Mutating a nanobody against a Prevotella RelE/ParE toxin

The target was a type II toxin-antitoxin system RelE/ParE family toxin from Prevotella.

Target sequence: MARLIEFSRRSTGQLQKILTFYDERNGSDNYSRHFLKCLLEDVHRIAQTPTASSPSTRSDVRFFYLMGFTIIFRYNSKRVIVLSIRSSARKPLKIYQIK

Starting nanobody, numbered sequentially rather than by an antibody scheme: QVQLQESGGGLVQAGGSLRLSCAASGTIFGILFMGWYRQAPGKERELVAGITSSGLAIYADSVKSRFTISRDNAKNTVYLQMNSLKPEDTAVYYCAALTADLPGVMYWGQGTQVTVSS

In silico complex, binder last:
């Protein structure tokens, strides 16, 4: 059974901002189109096999990288929840116990 | 709380065309993305095409230039025009919608079979 895919309030807003910002800045939608395509492909794959992503020290919270962003998600047997889509930076963020 | 209803699948000869439709209904605050995934026997489900509420369309490389996605925002309906069909396009096609609710949720249709004979 495929897991349901959810985006938290935070990640939904981050996604909308990413899609809007690059369209306006570049005068074209090529970056936004590519990012959205890859994001949806990766999240769907992760919903089937979450452990194919980078582990954290918490068994149910993982992440992967896409086009300079870090996509942080949580999962269980029924769903994958994208928690955050943030610019990848040198300062690591503790993602344990995100509530 | 969103239901997706697909239609338009069937059997077609290689080189032919089909048009898929998917209508979303139920309690909807907004839909960020609607589109199509497909799954062939023994393969993982893959993204085919999709379109955002603002009209941003995406396509898998394997269907680019042959398939066209369009959207009727007033009816929360998307259409997938599939031209120049190949046997490799044979799959169950699933409509998908990502809502802009809190939280956003990806909903799936029940699937419609597309079979392309050579």
């Amino acid at each position: 059974m495929a897991r349901l895919i959810e985006f938290s309030r935070r990640s939904t807003g981050q996604l909308q901002k990413i899609l809007t910002f690059y369209d306006e800045r570049n005068g074209s939608d090529n970056y936004s189109r590519h990012f959205l395509k890859c994001l949806l492909e990766d999240v769907h794959r992760i919903a089937q096999t979450p452990t194919a992503s980078s582990p954290s020290t918490r068994s149910d919270v993982r992440f992967f990288y896409l086009m300079g962003f870090t996509i942080i998600f949580r999962y269980n047997s029924k769903r994958v929840i994208v928690l955050s889509i943030r610019s990848s930076a040198r300062k690591p963020l503790k993602i344990y116990q995100i509530k | 709380q969103v239901q997706l209803q697909e239609s338009g699948g069937g059997l077609v000869q290689a080189g032919g065309s089909l048009r898929l439709s998917c209508a979303a209904s139920g309690t909807i605050f907004g839909i960020l993305f609607m589109g199509w995934y497909r799954q062939a026997p023994g393969k993982e489900r893959e993204l085919v095409a999709g379109i955002t509420s603002s009209g941003l369309a995406i396509y898998a490389d394997s269907v680019k230039s042959r398939f066209t996605i369009s959207r009727d925002n007033a009816k929360n309906t998307v259409y997938l025009q599939m031209n120049s069909l190949k046997p490799e396009d044979t799959a169950v096609y699933y409509c998908a919608a990502l809502t802009a609710d809190l939280p956003g949720v990806m909903y799936w249709g029940q699937g419609t079979q597309v079979t392309v004979s050579s």

Every structure and binding outcome here came from prediction, not measurement.

With I58Q+L98F, the binder was predicted to bind worse than the starting design, which served as the first template. Binder Ile58, in CDR2, had rested against target Arg33, Leu36 and Lys37, while Leu98, in CDR3, had met target Phe7. The variant could not be placed reliably on the target. Either a polar amide at 58 or a bulkier ring at 98 could have disturbed the packing.

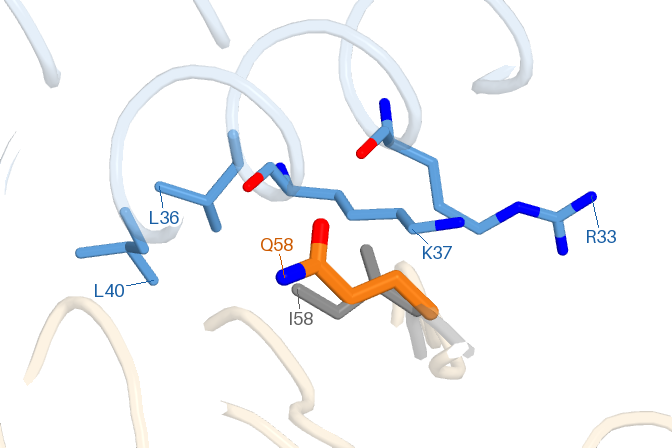
I58Q beside target Arg33, Leu36, Lys37 and Leu40, with the old side chain gray, the new one orange and target residues blue. Throughout, dashed lines are the polar contacts of just the one model drawn; the discussion ignores those that don't recur across predictions.

When introduced into the binder, P103M greatly improved predicted binding. In CDR3, Pro103 had touched target Ser8, whereas methionine also reached Glu6. The backbone of binder Gly104 gained a hydrogen bond to target Thr12, although binder Leu102 eased away from target Arg9. The longer side chain probably covered more surface, and removing the proline ring may have let the loop settle. This variant became the template.

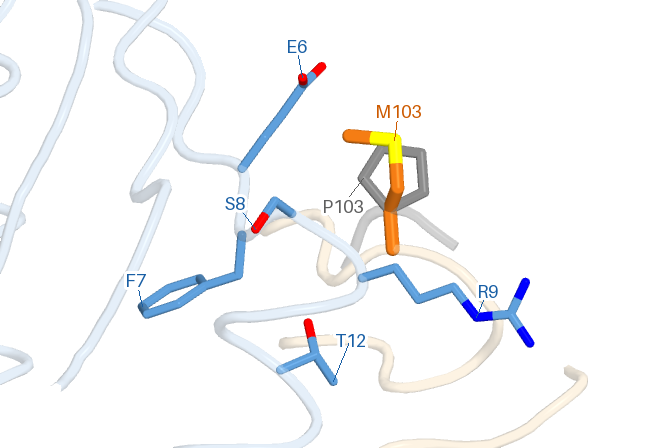
P103M with target Glu6, Phe7, Ser8, Arg9 and Thr12.

Adding I58A+L102V resulted in about the same predicted binding, and the pair was not kept. Binder Ala58 still met target Arg33, Leu36 and Lys37, and Val102 lay against target Arg9, which leucine had only grazed. Framework Tyr37 and Leu47 picked up contacts with target Leu40, while binder Asp61 lost its salt bridge to target Lys37. These gains and losses may have offset each other.

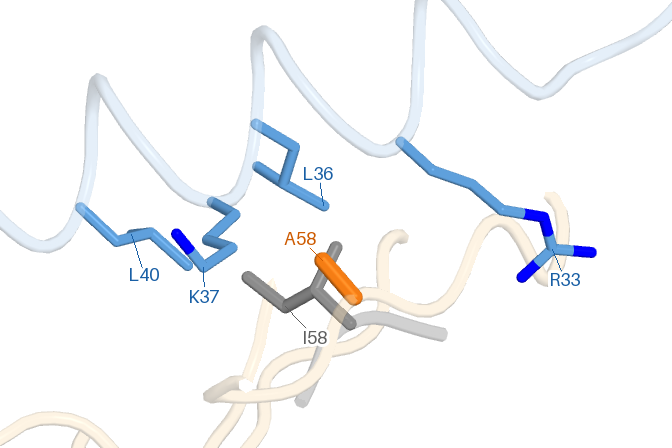
I58A with target Arg33, Leu36, Lys37 and Leu40.

As for L32K+V105T, the pair sharply weakened predicted affinity. In the template, Leu32 of CDR1 leaned on target Leu15, while Val105 of CDR3 hardly reached target Ile5 and Glu6. No dependable model of the complex emerged. Placing a charge against a hydrophobic residue was a plausible cause, though the lysine was never tested alone.

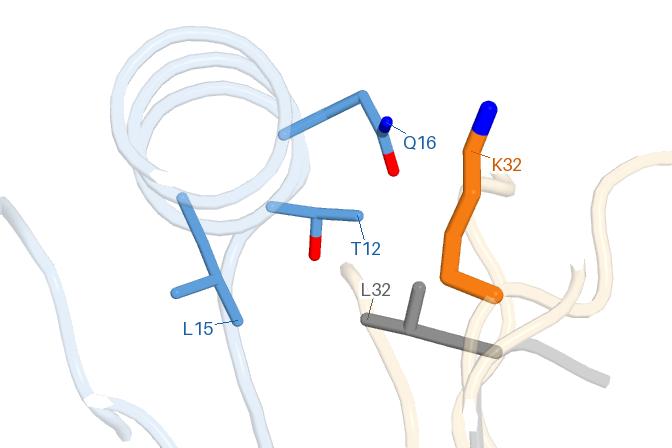
L32K near target Thr12, Leu15 and Gln16.

The M103N+G104Y variant's computed affinity fell steeply. Binder Asn103 hydrogen-bonded to target Glu6, replacing methionine's packing there, and touched Phe7 and Ser8. Binder Tyr104 kept the backbone bond to target Phe7 but pressed against Thr12 instead of hydrogen-bonding to it. Farther away, binder Leu32 and Trp108 lost contact with target Leu15 and His44, respectively, suggesting that the altered loop had shifted the nanobody.

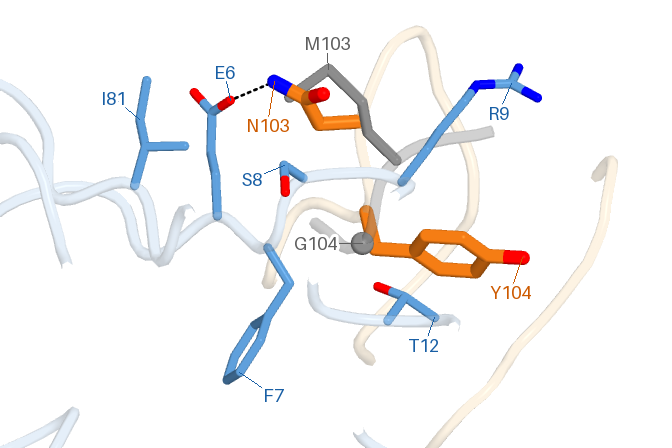
M103N+G104Y among target Glu6, Phe7, Ser8, Arg9, Thr12 and Ile81.

With I58Y+M103Y, the binder was expected to bind far worse. Aromatic rings replaced both the isoleucine facing the target helix around Leu36 and the methionine lying across target Glu6 and Ser8. Either site might have lacked room for a rigid ring, but the modelled complex was too uncertain to show new contacts.

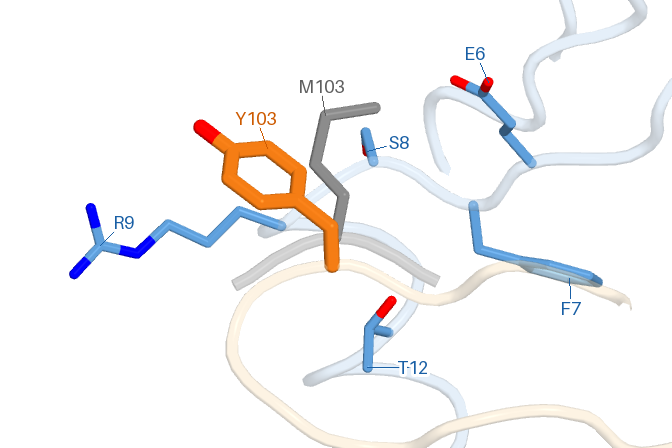
M103Y with target Glu6, Phe7, Ser8, Arg9 and Thr12.

Once introduced, Y59T+L102P improved predicted binding, and this variant became the template, with Met103 retained. Before and after, binder position 59 only skimmed target Lys37, as position 102 did target Arg9. Elsewhere, binder Leu47 lost its contact with target Lys37. The contacts did not explain the gain. Proline might have stiffened CDR3 in a useful shape, but neither mutation could be credited separately.

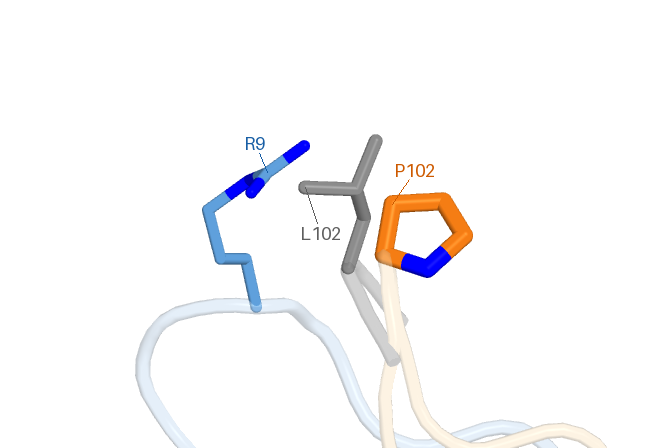
L102P next to target Arg9.

Taking on I58L led to a large loss of modelled binding. Binder Leu58 met target Arg33, Leu36 and Lys37, just as isoleucine had. Framework Leu47 regained target Lys37, while framework Arg45 lost a backbone hydrogen bond to target Gln48. Since alanine had been tolerated in an earlier pair, shape seemed to matter more than hydrophobic bulk. Leucine branches farther from the backbone and may have nudged the binder out of position.

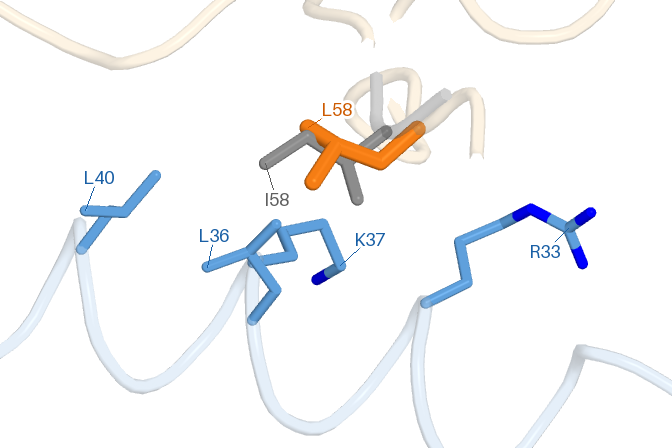
I58L with target Arg33, Leu36, Lys37 and Leu40.

In the case of L56K, predicted affinity weakened. Leu56, in CDR2, had nestled among target Leu19, Asp29, Ser32 and Arg33. Lysine kept only Arg33 of these and formed a salt bridge with target Asp23. Other contacts rearranged, including loss of the bridge from binder Asp61 to target Lys37. Exposed charge pairs compete with water, and the new one apparently did not repay what was lost.

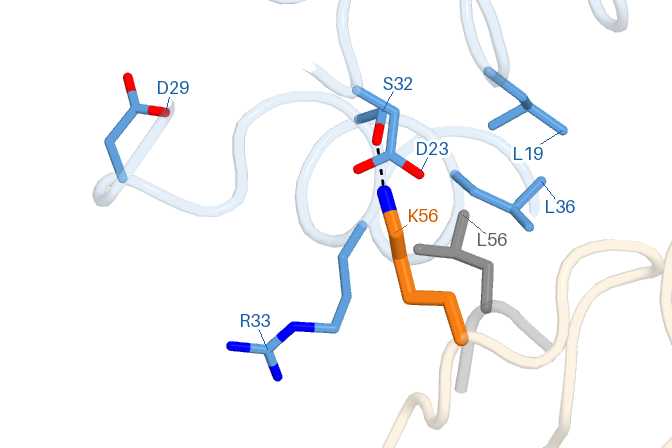
L56K among target Leu19, Asp23, Asp29, Ser32 and Arg33.

The G104A variant's predicted affinity decreased greatly. Binder Ala104 preserved glycine's backbone hydrogen bonds to target Phe7 and Thr12 and added packing against both. Its neighbor Met103, however, came away from target Glu6 and Phe7. Even a methyl group seemed enough to displace this part of the loop, despite new contacts from binder Pro102 and Val105.

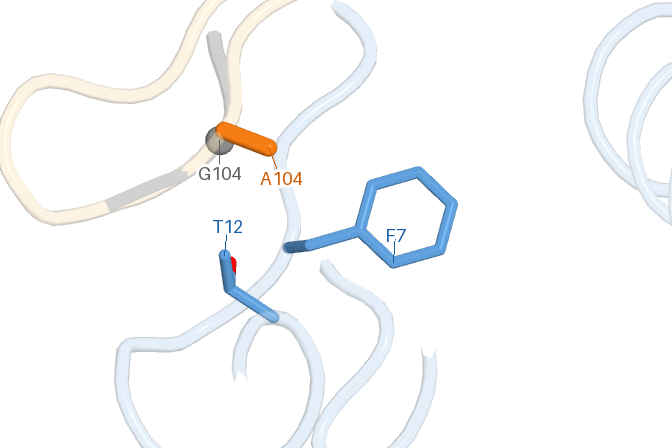
G104A with target Phe7 and Thr12.

With F33Y+L56F, the binder was predicted to bind much worse. Phe33, in CDR1, had sat against target Leu36 and Leu40, and binder Leu56 in the patch around target Leu19. The variant found no convincing placement. A hydroxyl facing leucines could have been costly to bury, or the ring at 56 too large.

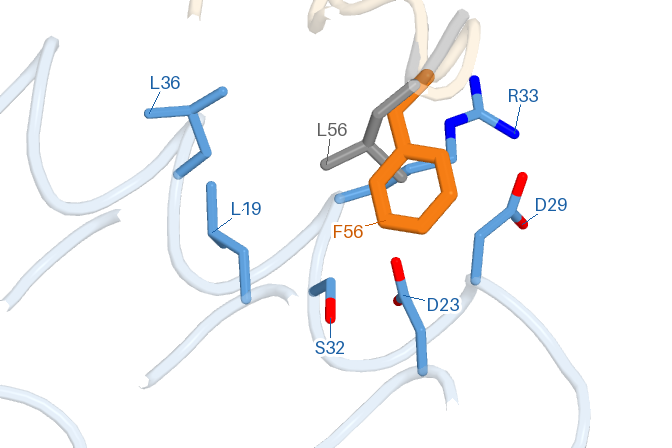
L56F among target Leu19, Asp29, Ser32, Arg33 and Leu36.

When introduced alone, G104V severely impaired computed binding. Binder Gly104 had approached target Phe7 and Thr12 closely enough to hydrogen-bond through its backbone, but with valine no trustworthy arrangement was found. Together with the alanine result, this suggested that the site had little room for any side chain.

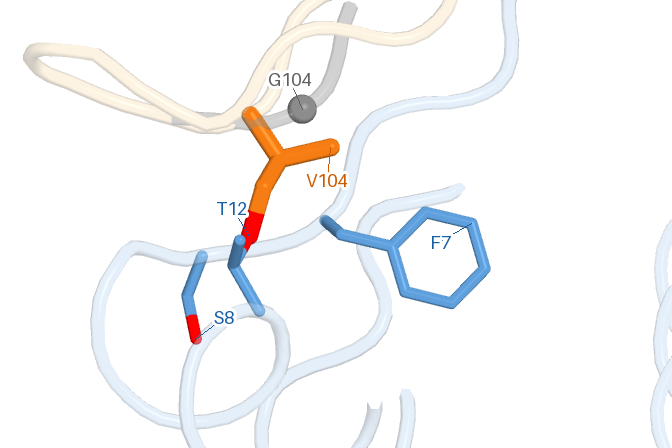
G104V with target Phe7, Ser8 and Thr12.

The result of M103S was a large loss of predicted binding. In this template, binder Met103 stretched over target Glu6, Phe7 and Ser8. The serine variant's position on the target was unresolved, but a short polar side chain probably could not cover that surface. Methionine's earlier benefit therefore seemed to involve more than removing proline.

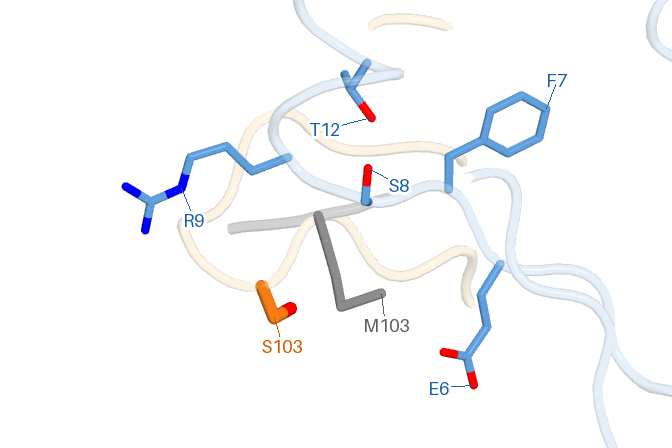
M103S with target Glu6, Phe7, Ser8, Arg9 and Thr12.

As for F33Q+A100G, expected affinity weakened drastically. Binder Phe33 had covered target Leu36 and Leu40, whereas Ala100, in CDR3, only brushed target Thr12 and Gln16. No new contacts could be assigned with confidence. Glutamine may have been a poor partner for the leucines, and glycine may have loosened the loop.

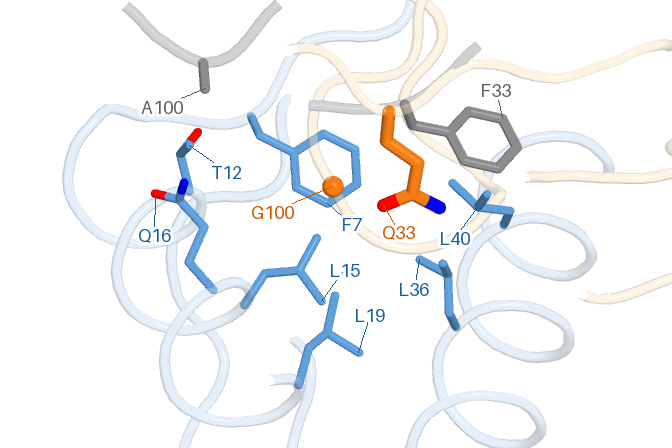
F33Q+A100G laid onto the template's pose, near target Thr12, Gln16, Leu36 and Leu40.

The P102D+G104L variant's modelled affinity dropped sharply. Binder Pro102 had scarcely met target Arg9, while Gly104 had bonded to target Phe7 and Thr12. Aspartate could in principle pair with the arginine, but no reliable complex supported this. Crowding by leucine would fit the other results at 104, although losing the proline may also have contributed.

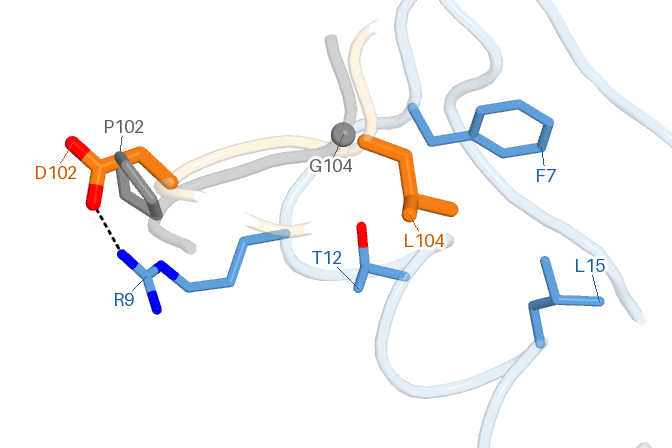
P102D+G104L near target Phe7, Arg9, Thr12 and Leu15.

With F33I, the binder was predicted to bind worse. Binder Ile33 still touched target Leu36 but no longer reached Leu40. Framework Leu47 gained contacts with target Lys37 and Leu40, and framework Arg45 lost its bond to target Gln48. Hydrophobic character alone seemed insufficient without the reach of the phenyl ring.

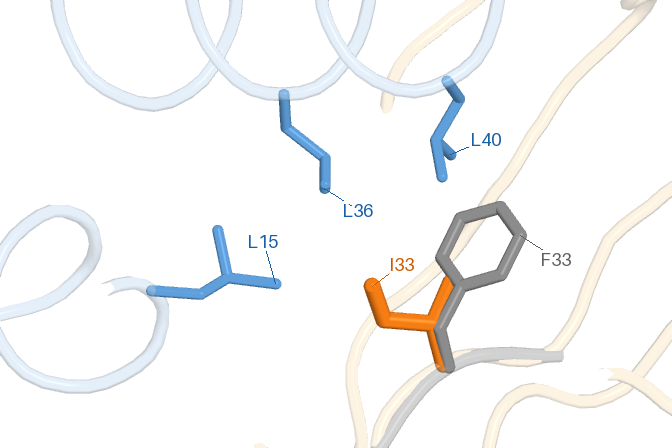
F33I with target Leu15, Leu36 and Leu40.

Introducing A100L greatly impaired predicted binding. Binder Ala100 had made only glancing contact with target Thr12 and Gln16, and the leucine variant had no well-defined binding position. That light contact may have marked a narrow gap, too small for leucine to fill without pushing the loop away.

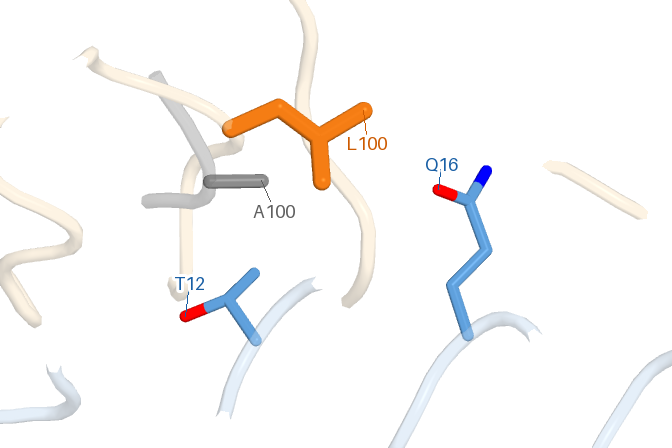
A100L beside target Thr12 and Gln16.

Taking on L32V+P102K brought a large loss of computed binding. In this template, binder Leu32 rested on target Gln16, and Pro102 lay at the edge of target Arg9. The variant could not be modelled on the target with confidence. Valine might have been too short, or lysine might have repelled the arginine or removed useful rigidity.

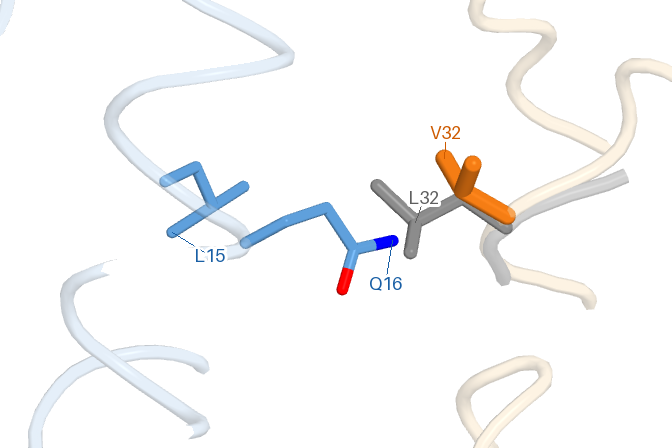
L32V beside target Leu15 and Gln16.

The best design overall carried Y59T+L102P+P103M. It was predicted to bind far better than the starting nanobody, with moderate confidence in its modelled interface.

Final sequence: QVQLQESGGGLVQAGGSLRLSCAASGTIFGILFMGWYRQAPGKERELVAGITSSGLAITADSVKSRFTISRDNAKNTVYLQMNSLKPEDTAVYYCAALTADPMGVMYWGQGTQVTVSS

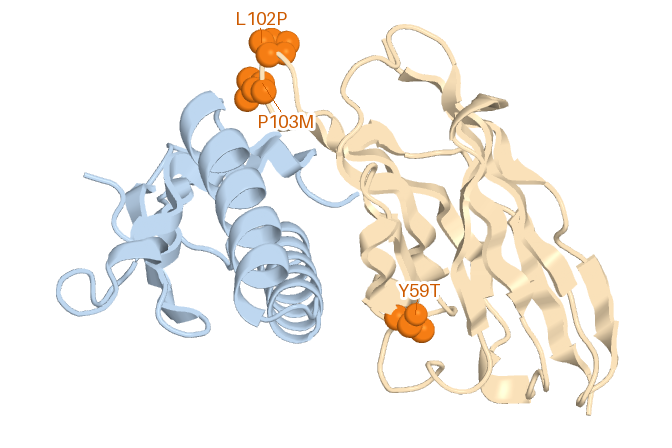
The final complex, with the target pale blue, the binder pale orange and the Y59T+L102P+P103M side chains as orange spheres.

Against this target, the predictions favored a CDR3 lying close along the strand from target Ile5 to Phe7, held by backbone hydrogen bonds from binder Gly104 and Met106, with Leu98 against target Phe7. Position 103 did best with long, flexible methionine, and every variant that replaced Gly104 fared far worse. Small alanine was preferred to leucine at 100, while Thr59 and Pro102 were supported only as a pair.

On the target's helices, the predictions favored hydrophobic binder residues of particular shapes: Phe33 across target Leu36 and Leu40, Leu56 beside target Leu19, and Ile58 against target Arg33, Leu36 and Lys37. Binder Leu32 also appeared worth keeping, though it was changed only in pairs. Framework Tyr37, Arg45, Leu47, Asp61 and Trp108 completed the interface around target Lys37, Glu41, His44 and Gln48, but were never varied. The predictions argued against adding bulk at binder positions 100 and 104, trading hydrophobic packing for polar or charged groups, and assuming that a swap as modest as isoleucine to leucine would be harmless.